The starting design was a 65-residue minibinder set against a dTTP/UTP pyrophosphatase from Verrucomicrobiales, with its first and third helices facing the enzyme.

Target sequence: MLILASQSPRRRDLLMREGVAFEVVVRPTDEVCDASMAPEALCALNASAKAEAVAAEYPDHVVIGADTLVFIDGMPLCKPEDMDDARRMLRTLSGRTHCVCTAVAVCMPGGERRDFAEKSYVTFLEMSDADIDRYLSTVHVLDKAGAYAMQEHSELIVASVEGDVDNVIGLPVTRLLEVLGQ

Starting binder: SRGLRLFKHAFFDNFLILRDQGRDSYENLYALHLRLASKVESPIVKEQARAFFEVFTNQTFRLNQ

Predicted structure:
């Protein structure tokens, strides 16, 4: 049996889309946003913490943890603290290309790990402050790295994507299923 | 298979529309399945789509229980 150790509706939707049977079990963890860490290491640390917290209680299940971070200028953009922080993040991303990294921690029964990470590159449209405010009035972003959602009104903010779009949404399910041998 | 992947994505995109409308009943999902499956020519992919639908609905309605 597969466990998704994430409260993200987007990650649930992606697994549902693939026709995968799973349960959702989440335990509290401290998410880290440390600009001194390499992007992949930061994502991996957070994804591992989420998966391990659940796997300790479910040793006979496959447990999936994930973390998605947005990086620009070598700096992570985590979840915004409030709407002013969200505006700051969208101004930072406006008219530029940034990296989206999703790390996936895969805890197998018996202690084996099959962890991986994916990177995609997203280029934003140039946005005025009015464009940003319109977007934020339309999409709830406070639980999203970089203050945006690929699945909701992306035409207002995204010019192009290089790489896996599911990765930008929050879970690179194609590669995940390959890792699981499916 | 590529055919099954395309079916899953088409089905899910339409499911999201139904869910946003509060119209994601089993009956409506089954009707959606039949409409999309009627466009599939491969008997193998049709059977895989049927198996997918069974898992998808069991998962969806179990999570809502």
């Amino acid at each position: 049996m597969l466990i998704l150790a994430s409260q993200s509706p987007r990650r649930r939707d992606l697994l549902m889309r693939e026709g995968v049977a799973f349960e959702v079990v989440v335990r509290p963890t401290d998410e880290v946003c440390d600009a001194s860490m390499a992007p992949e290491a930061l994502c991996a640390l957070n994804a591992s913490a989420k998966a391990e917290a659940v796997a300790a209680e479910y040793p006979d299940h496959v447990v999936i943890g994930a973390d998605t971070l947005v990086f620009i200028d070598g700096m992570p953009l985590c979840k915004p603290e409030d709407m002013d922080d969200a505006r700051r993040m969208l101004r930072t991303l406006s008219g530029r290309t940034h990296c989206v990294c999703t790390a996936v921690a895969v805890c197998m029964p018996g202690g084996e790990r099959r962890d991986f990470a994916e990177k995609s590159y997203v280029t934003f449209l140039e946005m005025s402050d009015a464009d940003i405010d319109r977007y934020l009035s339309t999409v709830h972003v406070l639980d999203k790295a970089g203050a945006y959602a690929m699945q909701e009104h992306s035409e207002l903010i995204v010019a192009s994507v290089e790489g896996d779009v599911d990765n930008v949404i929050g879970l690179p399910v194609t590669r995940l299923l390959e890792v699981l041998g499916q | 298979s590529r055919g099954l992947r395309l079916f899953k994505h088409a089905f899910f995109d339409n499911f999201l529309i139904l869910r946003d409308q509060g119209r994601d009943s089993y009956e409506n999902l089954y009707a959606l399945h039949l409409r999309l499956a009627s466009k599939v020519e491969s008997p193998i992919v049709k059977e895989q789509a049927r198996a997918f639908f069974e898992v998808f609905t069991n998962q969806t309605f179990r999570l809502n229980q």

All structures here were computed, and the effects on binding are estimates that no experiment has tested.

The target offered a helical stretch bearing D13, M16, R17 and E18, a loop from G19 to F22, and a strand beginning at E23. On the binder's first helix, K8 and H9 hydrogen-bonded to the target's E18 backbone and R17, respectively, F12 and F15 lay against M16, and R19 formed a salt bridge with D13. On the third, F52, V55 and Q59 followed the target loop, F56 and T60 met M16, and R62 reached F22 and E23. Each mutant was compared with its parent, the best design up to that point.

## Mutant 1: F15H and L16K

F15H and L16K, in the binder's first helix, were predicted to weaken binding greatly. F15 had rested on the target's M16, while L16 only grazed D13. Both swaps made nonpolar positions polar, but the mutant could not be placed reliably, so its contacts offered no explanation.

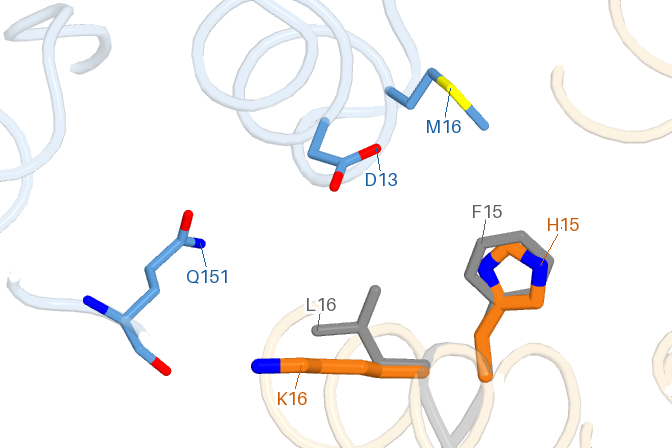
F15H and L16K laid onto the parent's pose near target D13, M16 and Q151, with old side chains gray, new ones orange and target residues blue. Throughout, dashed lines are the polar contacts of just the one model drawn; the text goes by what most predictions agree on, which may be fewer bonds.

## Mutant 2: F12W and V55L

Compared with the parent, F12W with V55L was predicted to reduce affinity. W12 kept the phenylalanine's contacts with target D13, M16 and R17. L55 merely brushed G19, whereas valine had fitted against both G19 and A21, and binder F15 lost M16. The larger side chains may have spoiled a close fit.

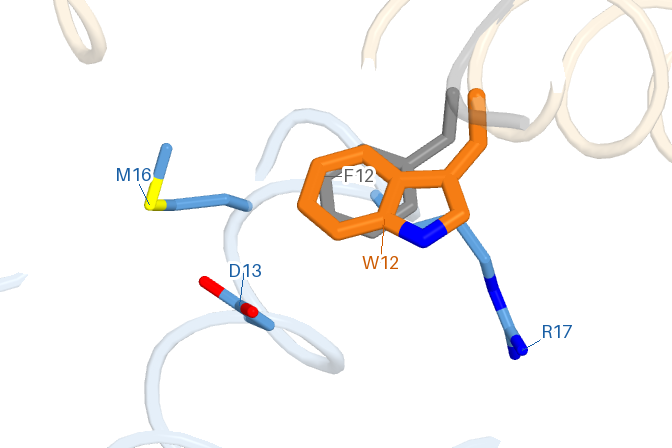
F12W beside target D13, M16 and R17.

## Mutant 3: L6N and T60Y

L6N with T60Y probably brought a gain in affinity, by the prediction. Binder position 6 had no lasting target contact in either form. Y60 met the target's M16 as threonine had, although binder F15 lost that contact. A broad ring plausibly covers methionine's flexible, nonpolar side chain better, but neither swap was tested alone. This mutant became the parent.

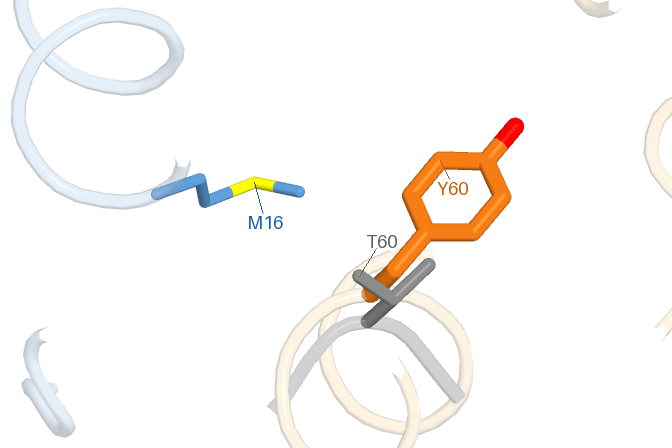
T60Y beside target M16.

## Mutant 4: F56Y and R62W

With F56Y and R62W, binding was expected to fall far below the parent's. Y56 still touched the target's M16. W62 lay against E23 but gave up arginine's salt bridge to it and the hydrogen bond to the F22 backbone. Binder H9 also lost its bond to R17, and F52 its contact with E18. The missing polar links may account for part of the drop.

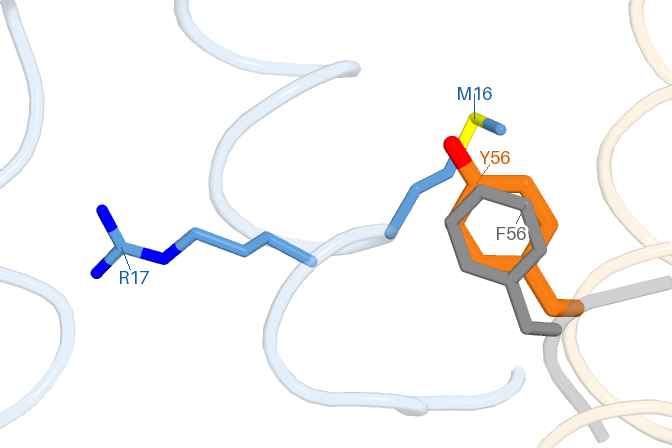
F56Y beside target M16 and R17.

## Mutant 5: F52M and V55L

The F52M and V55L mutant seemed, as modeled, to bind much less strongly. M52 kept target E18 but lost G19, while L55 touched G19 and V20. Binder Q59 gained a hydrogen bond to the V20 backbone, but K8 let go of E18 and H9 lost its bond to R17. Glycine leaves the backbone exposed, and a flat ring may cover it better than a flexible chain.

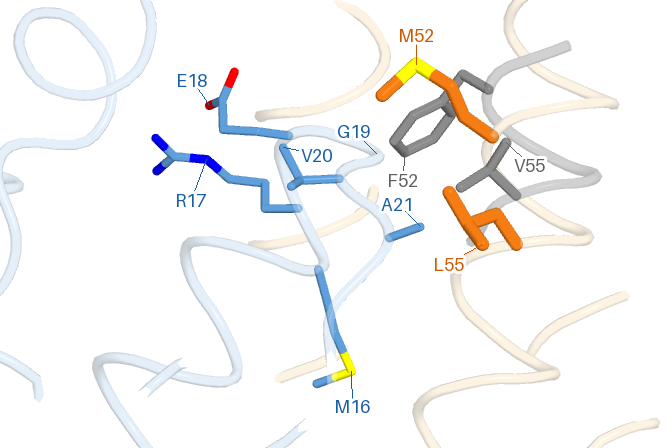
F52M and V55L along target residues M16 to A21.

## Mutant 6: L16Y and F56N

L16Y with F56N came out far worse than the parent in predicted binding. L16 had scarcely reached the target's D13, whereas F56 had pressed against M16. No dependable arrangement emerged for the mutant. Small, polar asparagine would be a poor partner for methionine, though L16Y may have contributed.

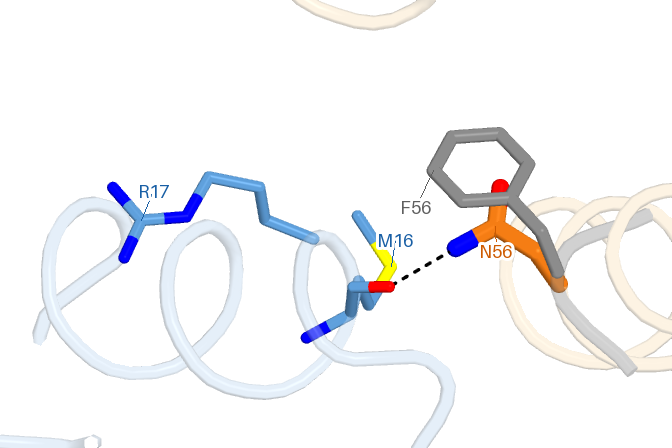
F56N near target M16 and R17.

## Mutant 7: K8F and V55A

K8F and V55A, one on each contacting helix, were predicted to weaken binding sharply. K8 had lain along the target's E18 and hydrogen-bonded to its backbone, and V55 had touched G19. The mutant's placement was uncertain. A phenylalanine side chain cannot donate that bond, and alanine has less reach than valine, so either swap could have mattered.

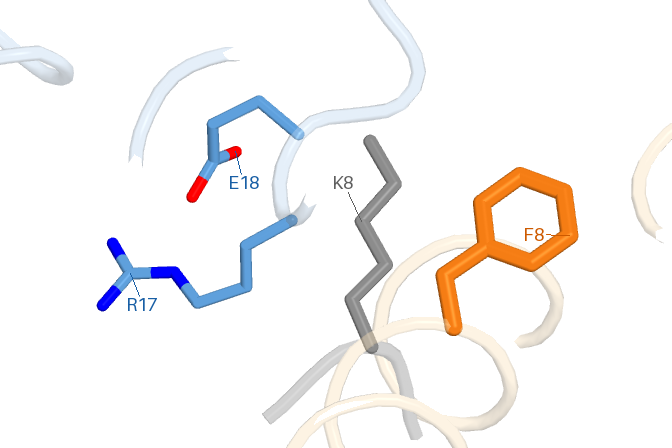
K8F near target R17 and E18.

## Mutant 8: H9W and R62H

Relative to the parent, H9W with R62H was predicted to preserve affinity. W9 stayed against the target's R17 and hydrogen-bonded to E18 instead of R17. H62 gave up the salt bridge and the F22 backbone bond, but touched E23 and hydrogen-bonded to it. Both rings carry an NH donor, so new polar contacts may have offset the old. The parent was retained.

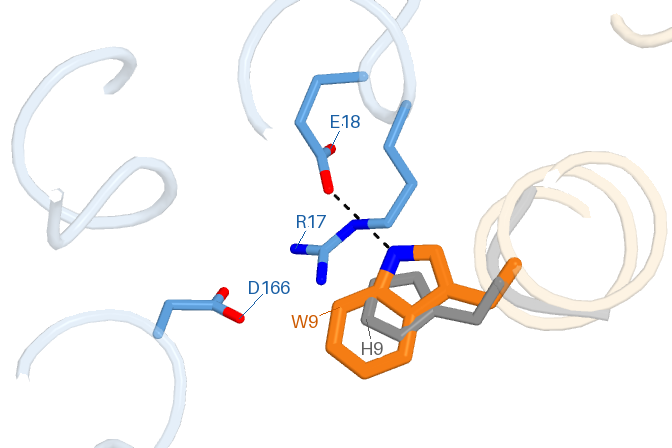
H9W near target R17, E18 and D166.

## Mutant 9: R19Q and F52L

The likely result of R19Q with F52L was a large loss of predicted affinity. Neutral glutamine could not reproduce R19's salt bridge with target D13, and leucine lacked the ring that F52 had set against E18 and G19. With no trustworthy model of this complex, the two effects could not be separated.

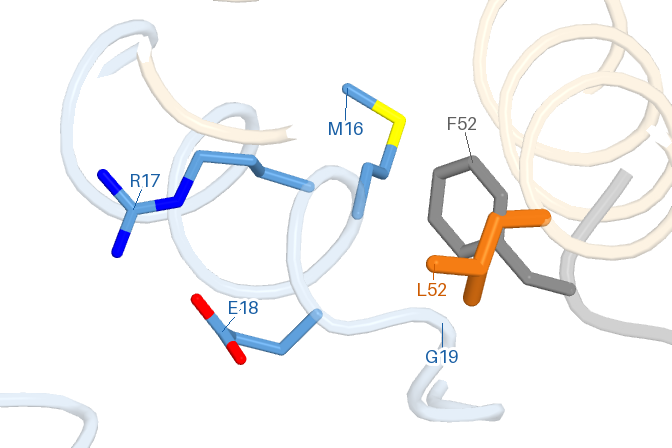
F52L near target M16, R17, E18 and G19.

## Mutant 10: F12Y and F52Y

Once F12Y and F52Y were made, binding was expected to stay level. Y52 kept target E18 and G19, and added contact with R17 and a hydrogen bond to its backbone. Y12 kept R17 but lost D13. Binder Q59 gained M16, while R19 lost its salt bridge, so that bridge appeared dispensable in this setting. Gains and losses may have balanced, and the parent stayed.

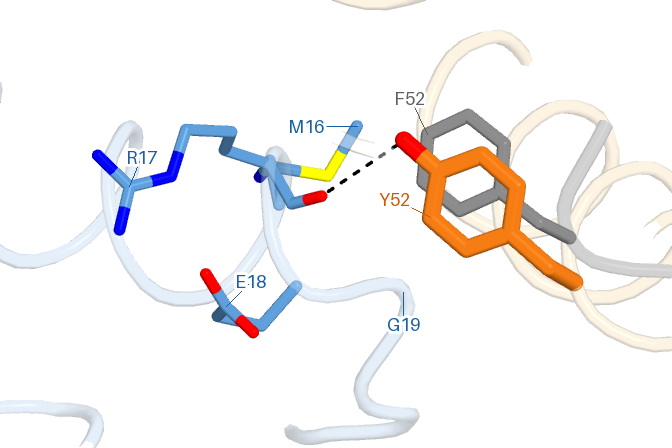
F52Y beside target M16, R17, E18 and G19.

## Mutant 11: F12R and Y60V

F12R with Y60V appeared in the calculations to bind far more weakly. The swaps removed the rings that had met the target's D13 and R17, and its M16, and no convincing binding mode was found. Arginine at binder position 12 might be repelled by R17, while valine would offer M16 less surface.

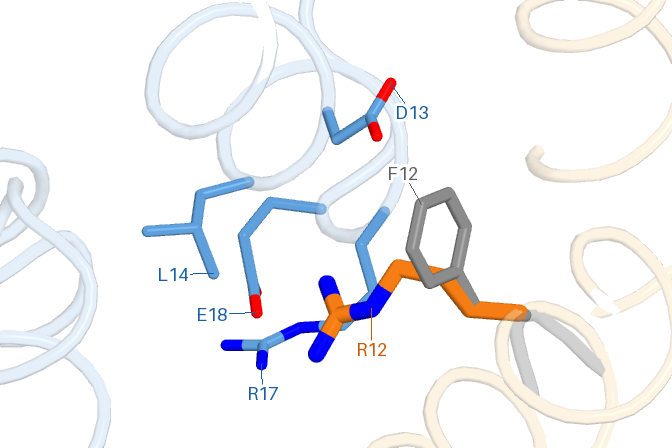
F12R laid onto the parent's pose near target D13, L14, R17 and E18.

## Mutant 12: H9N and F52M

Set against the parent, H9N with F52M was much worse in predicted binding. H9 had both leaned on the target's R17 and hydrogen-bonded to it, and F52 had covered E18 and G19. The mutant's position was unresolved. Asparagine can hydrogen-bond, but neither new side chain supplies a ring, which may have been the shortcoming.

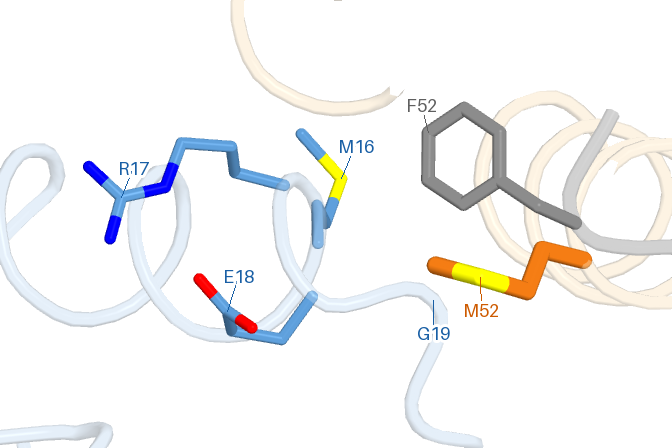
F52M near target M16, R17, E18 and G19.

## Mutant 13: F52M and R62V

F52M and R62V, both in the third helix, were predicted to weaken binding severely. M52 again touched target E18 without G19, and short, nonpolar V62 lost both F22 and E23. Binder V55 picked up V20, but K8 and H9 lost their hydrogen bonds. Mutant 5 had lost these too, suggesting that F52M unsettled the first helix's fit.

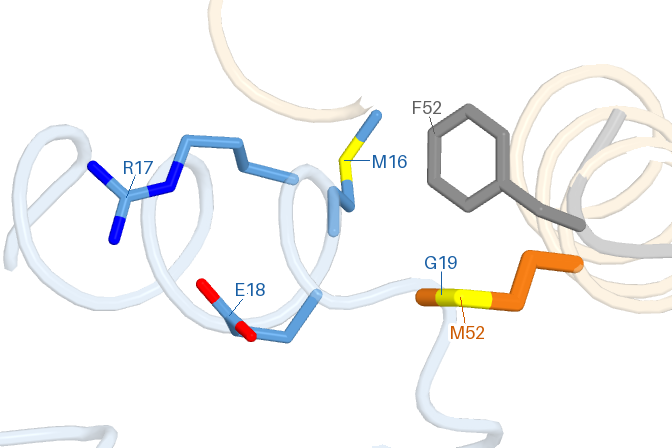
F52M beside target M16, R17, E18 and G19.

## Mutant 14: L16K and L63Y

L16K with L63Y was predicted to leave affinity about where it was. K16 made no persistent target contact. Y63 exchanged leucine's packing against target R12 and F22 for hydrogen bonds to E23 and the backbones of F22 and V24, and binder F12 regained M16. The extra bonds brought no net advantage, so the parent was kept. Tolerance of L16K here cast suspicion on F15H in mutant 1, although the backgrounds differed.

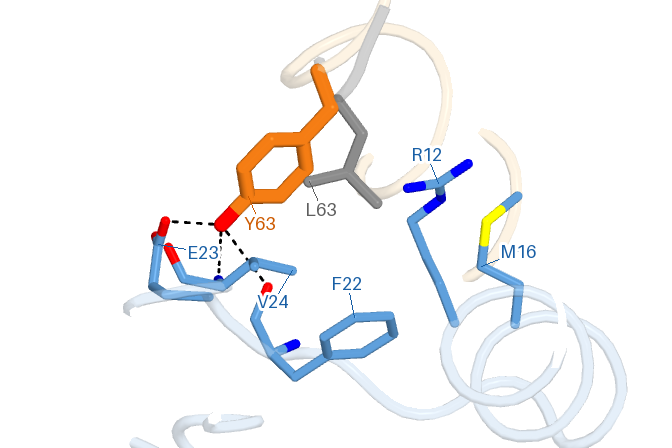
L63Y near target R12, M16, F22, E23 and V24.

## Mutant 15: F12I and F52Y

For F12I with F52Y, the prediction pointed to a steep loss of affinity. Y52 again bonded to the target's R17 backbone and covered E18 and G19. I12 touched R17 but not D13. Binder V55 gained V20, while H9 lost R17 entirely and K8 no longer lay against E18. Since F52Y had been tolerated alongside F12Y, the comparison implicated the loss of a ring at position 12.

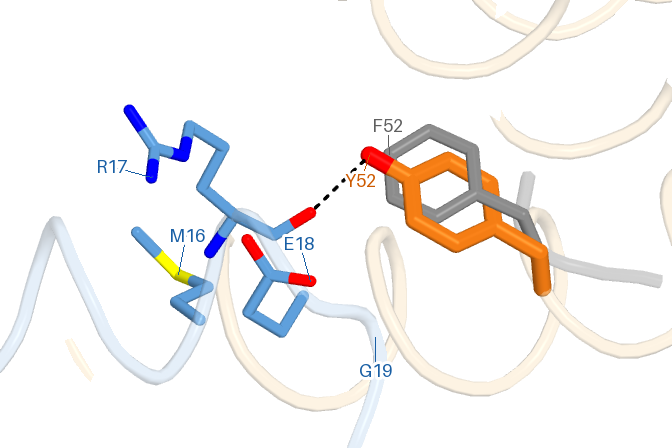
F52Y beside target M16, R17, E18 and G19.

## Mutant 16: L4I and Q59T

With L4I and Q59T, binding was expected to increase. Binder position 4 had no stable target contact before or after. T59 kept contact with target F22 but gave up A21 and the hydrogen bond to the F22 backbone. Meanwhile, binder V55 gained V20 and R62 settled against E23. The shorter side chain may have let its neighbors approach the target, though a role for L4I could not be excluded. Both swaps were kept.

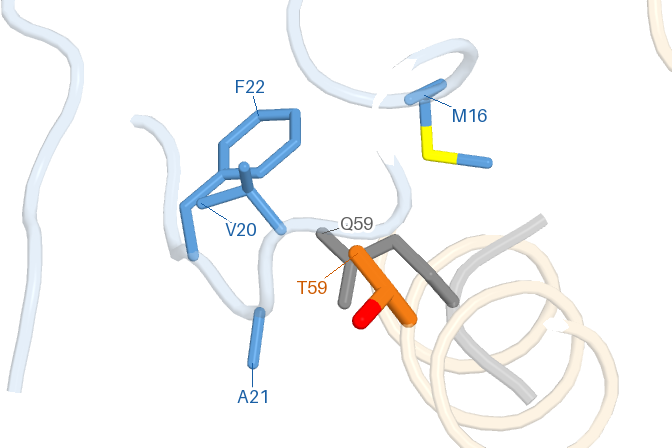
Q59T near target M16, V20, A21 and F22.

## What the target wants from a binder

The best design was mutant 16, carrying L4I, L6N, Q59T and T60Y. Its interface was modeled with confidence, and its predicted binding was far better than the starting design's.

Final binder: SRGIRNFKHAFFDNFLILRDQGRDSYENLYALHLRLASKVESPIVKEQARAFFEVFTNTYFRLNQ

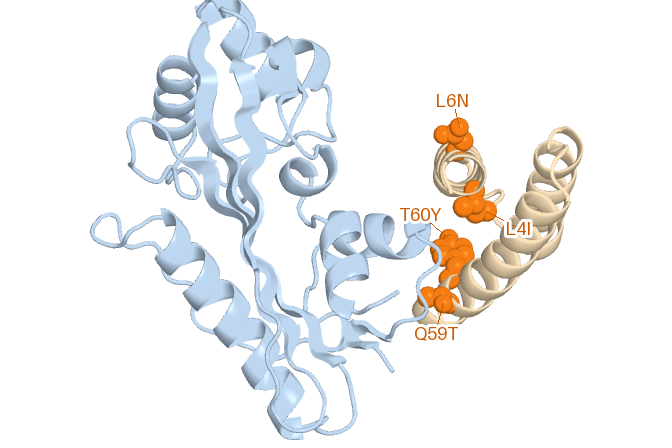
The final complex, with the target pale blue, the binder pale orange and side chains that differ from the start as orange spheres.

The predictions favored aromatic cover for the target's helix and the start of its loop: binder F12 over D13, M16 and R17, F52 over E18 and G19, and F56 and Y60 against M16. Tyrosines at 12 and 52 were tolerated together. Along the rest of the loop, the favored designs used compact V55 and T59, with L63 beside F22 and E23.

Around these sat hydrogen-bond donors and positive charges: binder K8 for the E18 backbone, H9 for R17, R19 for D13, and R62 for the F22 backbone and E23. Tryptophan at 9 with histidine at 62 served about as well.

The predictions disfavored designs that removed the ring at 12, 52, 56 or 60, resized V55, or put a hydrophobic residue at 8 or 62. Those carrying F12W or F56Y also fell, so a ring alone was no guarantee. Because every swap came paired with another, these preferences are inferences, best supported where a pattern recurred, as it did at position 52.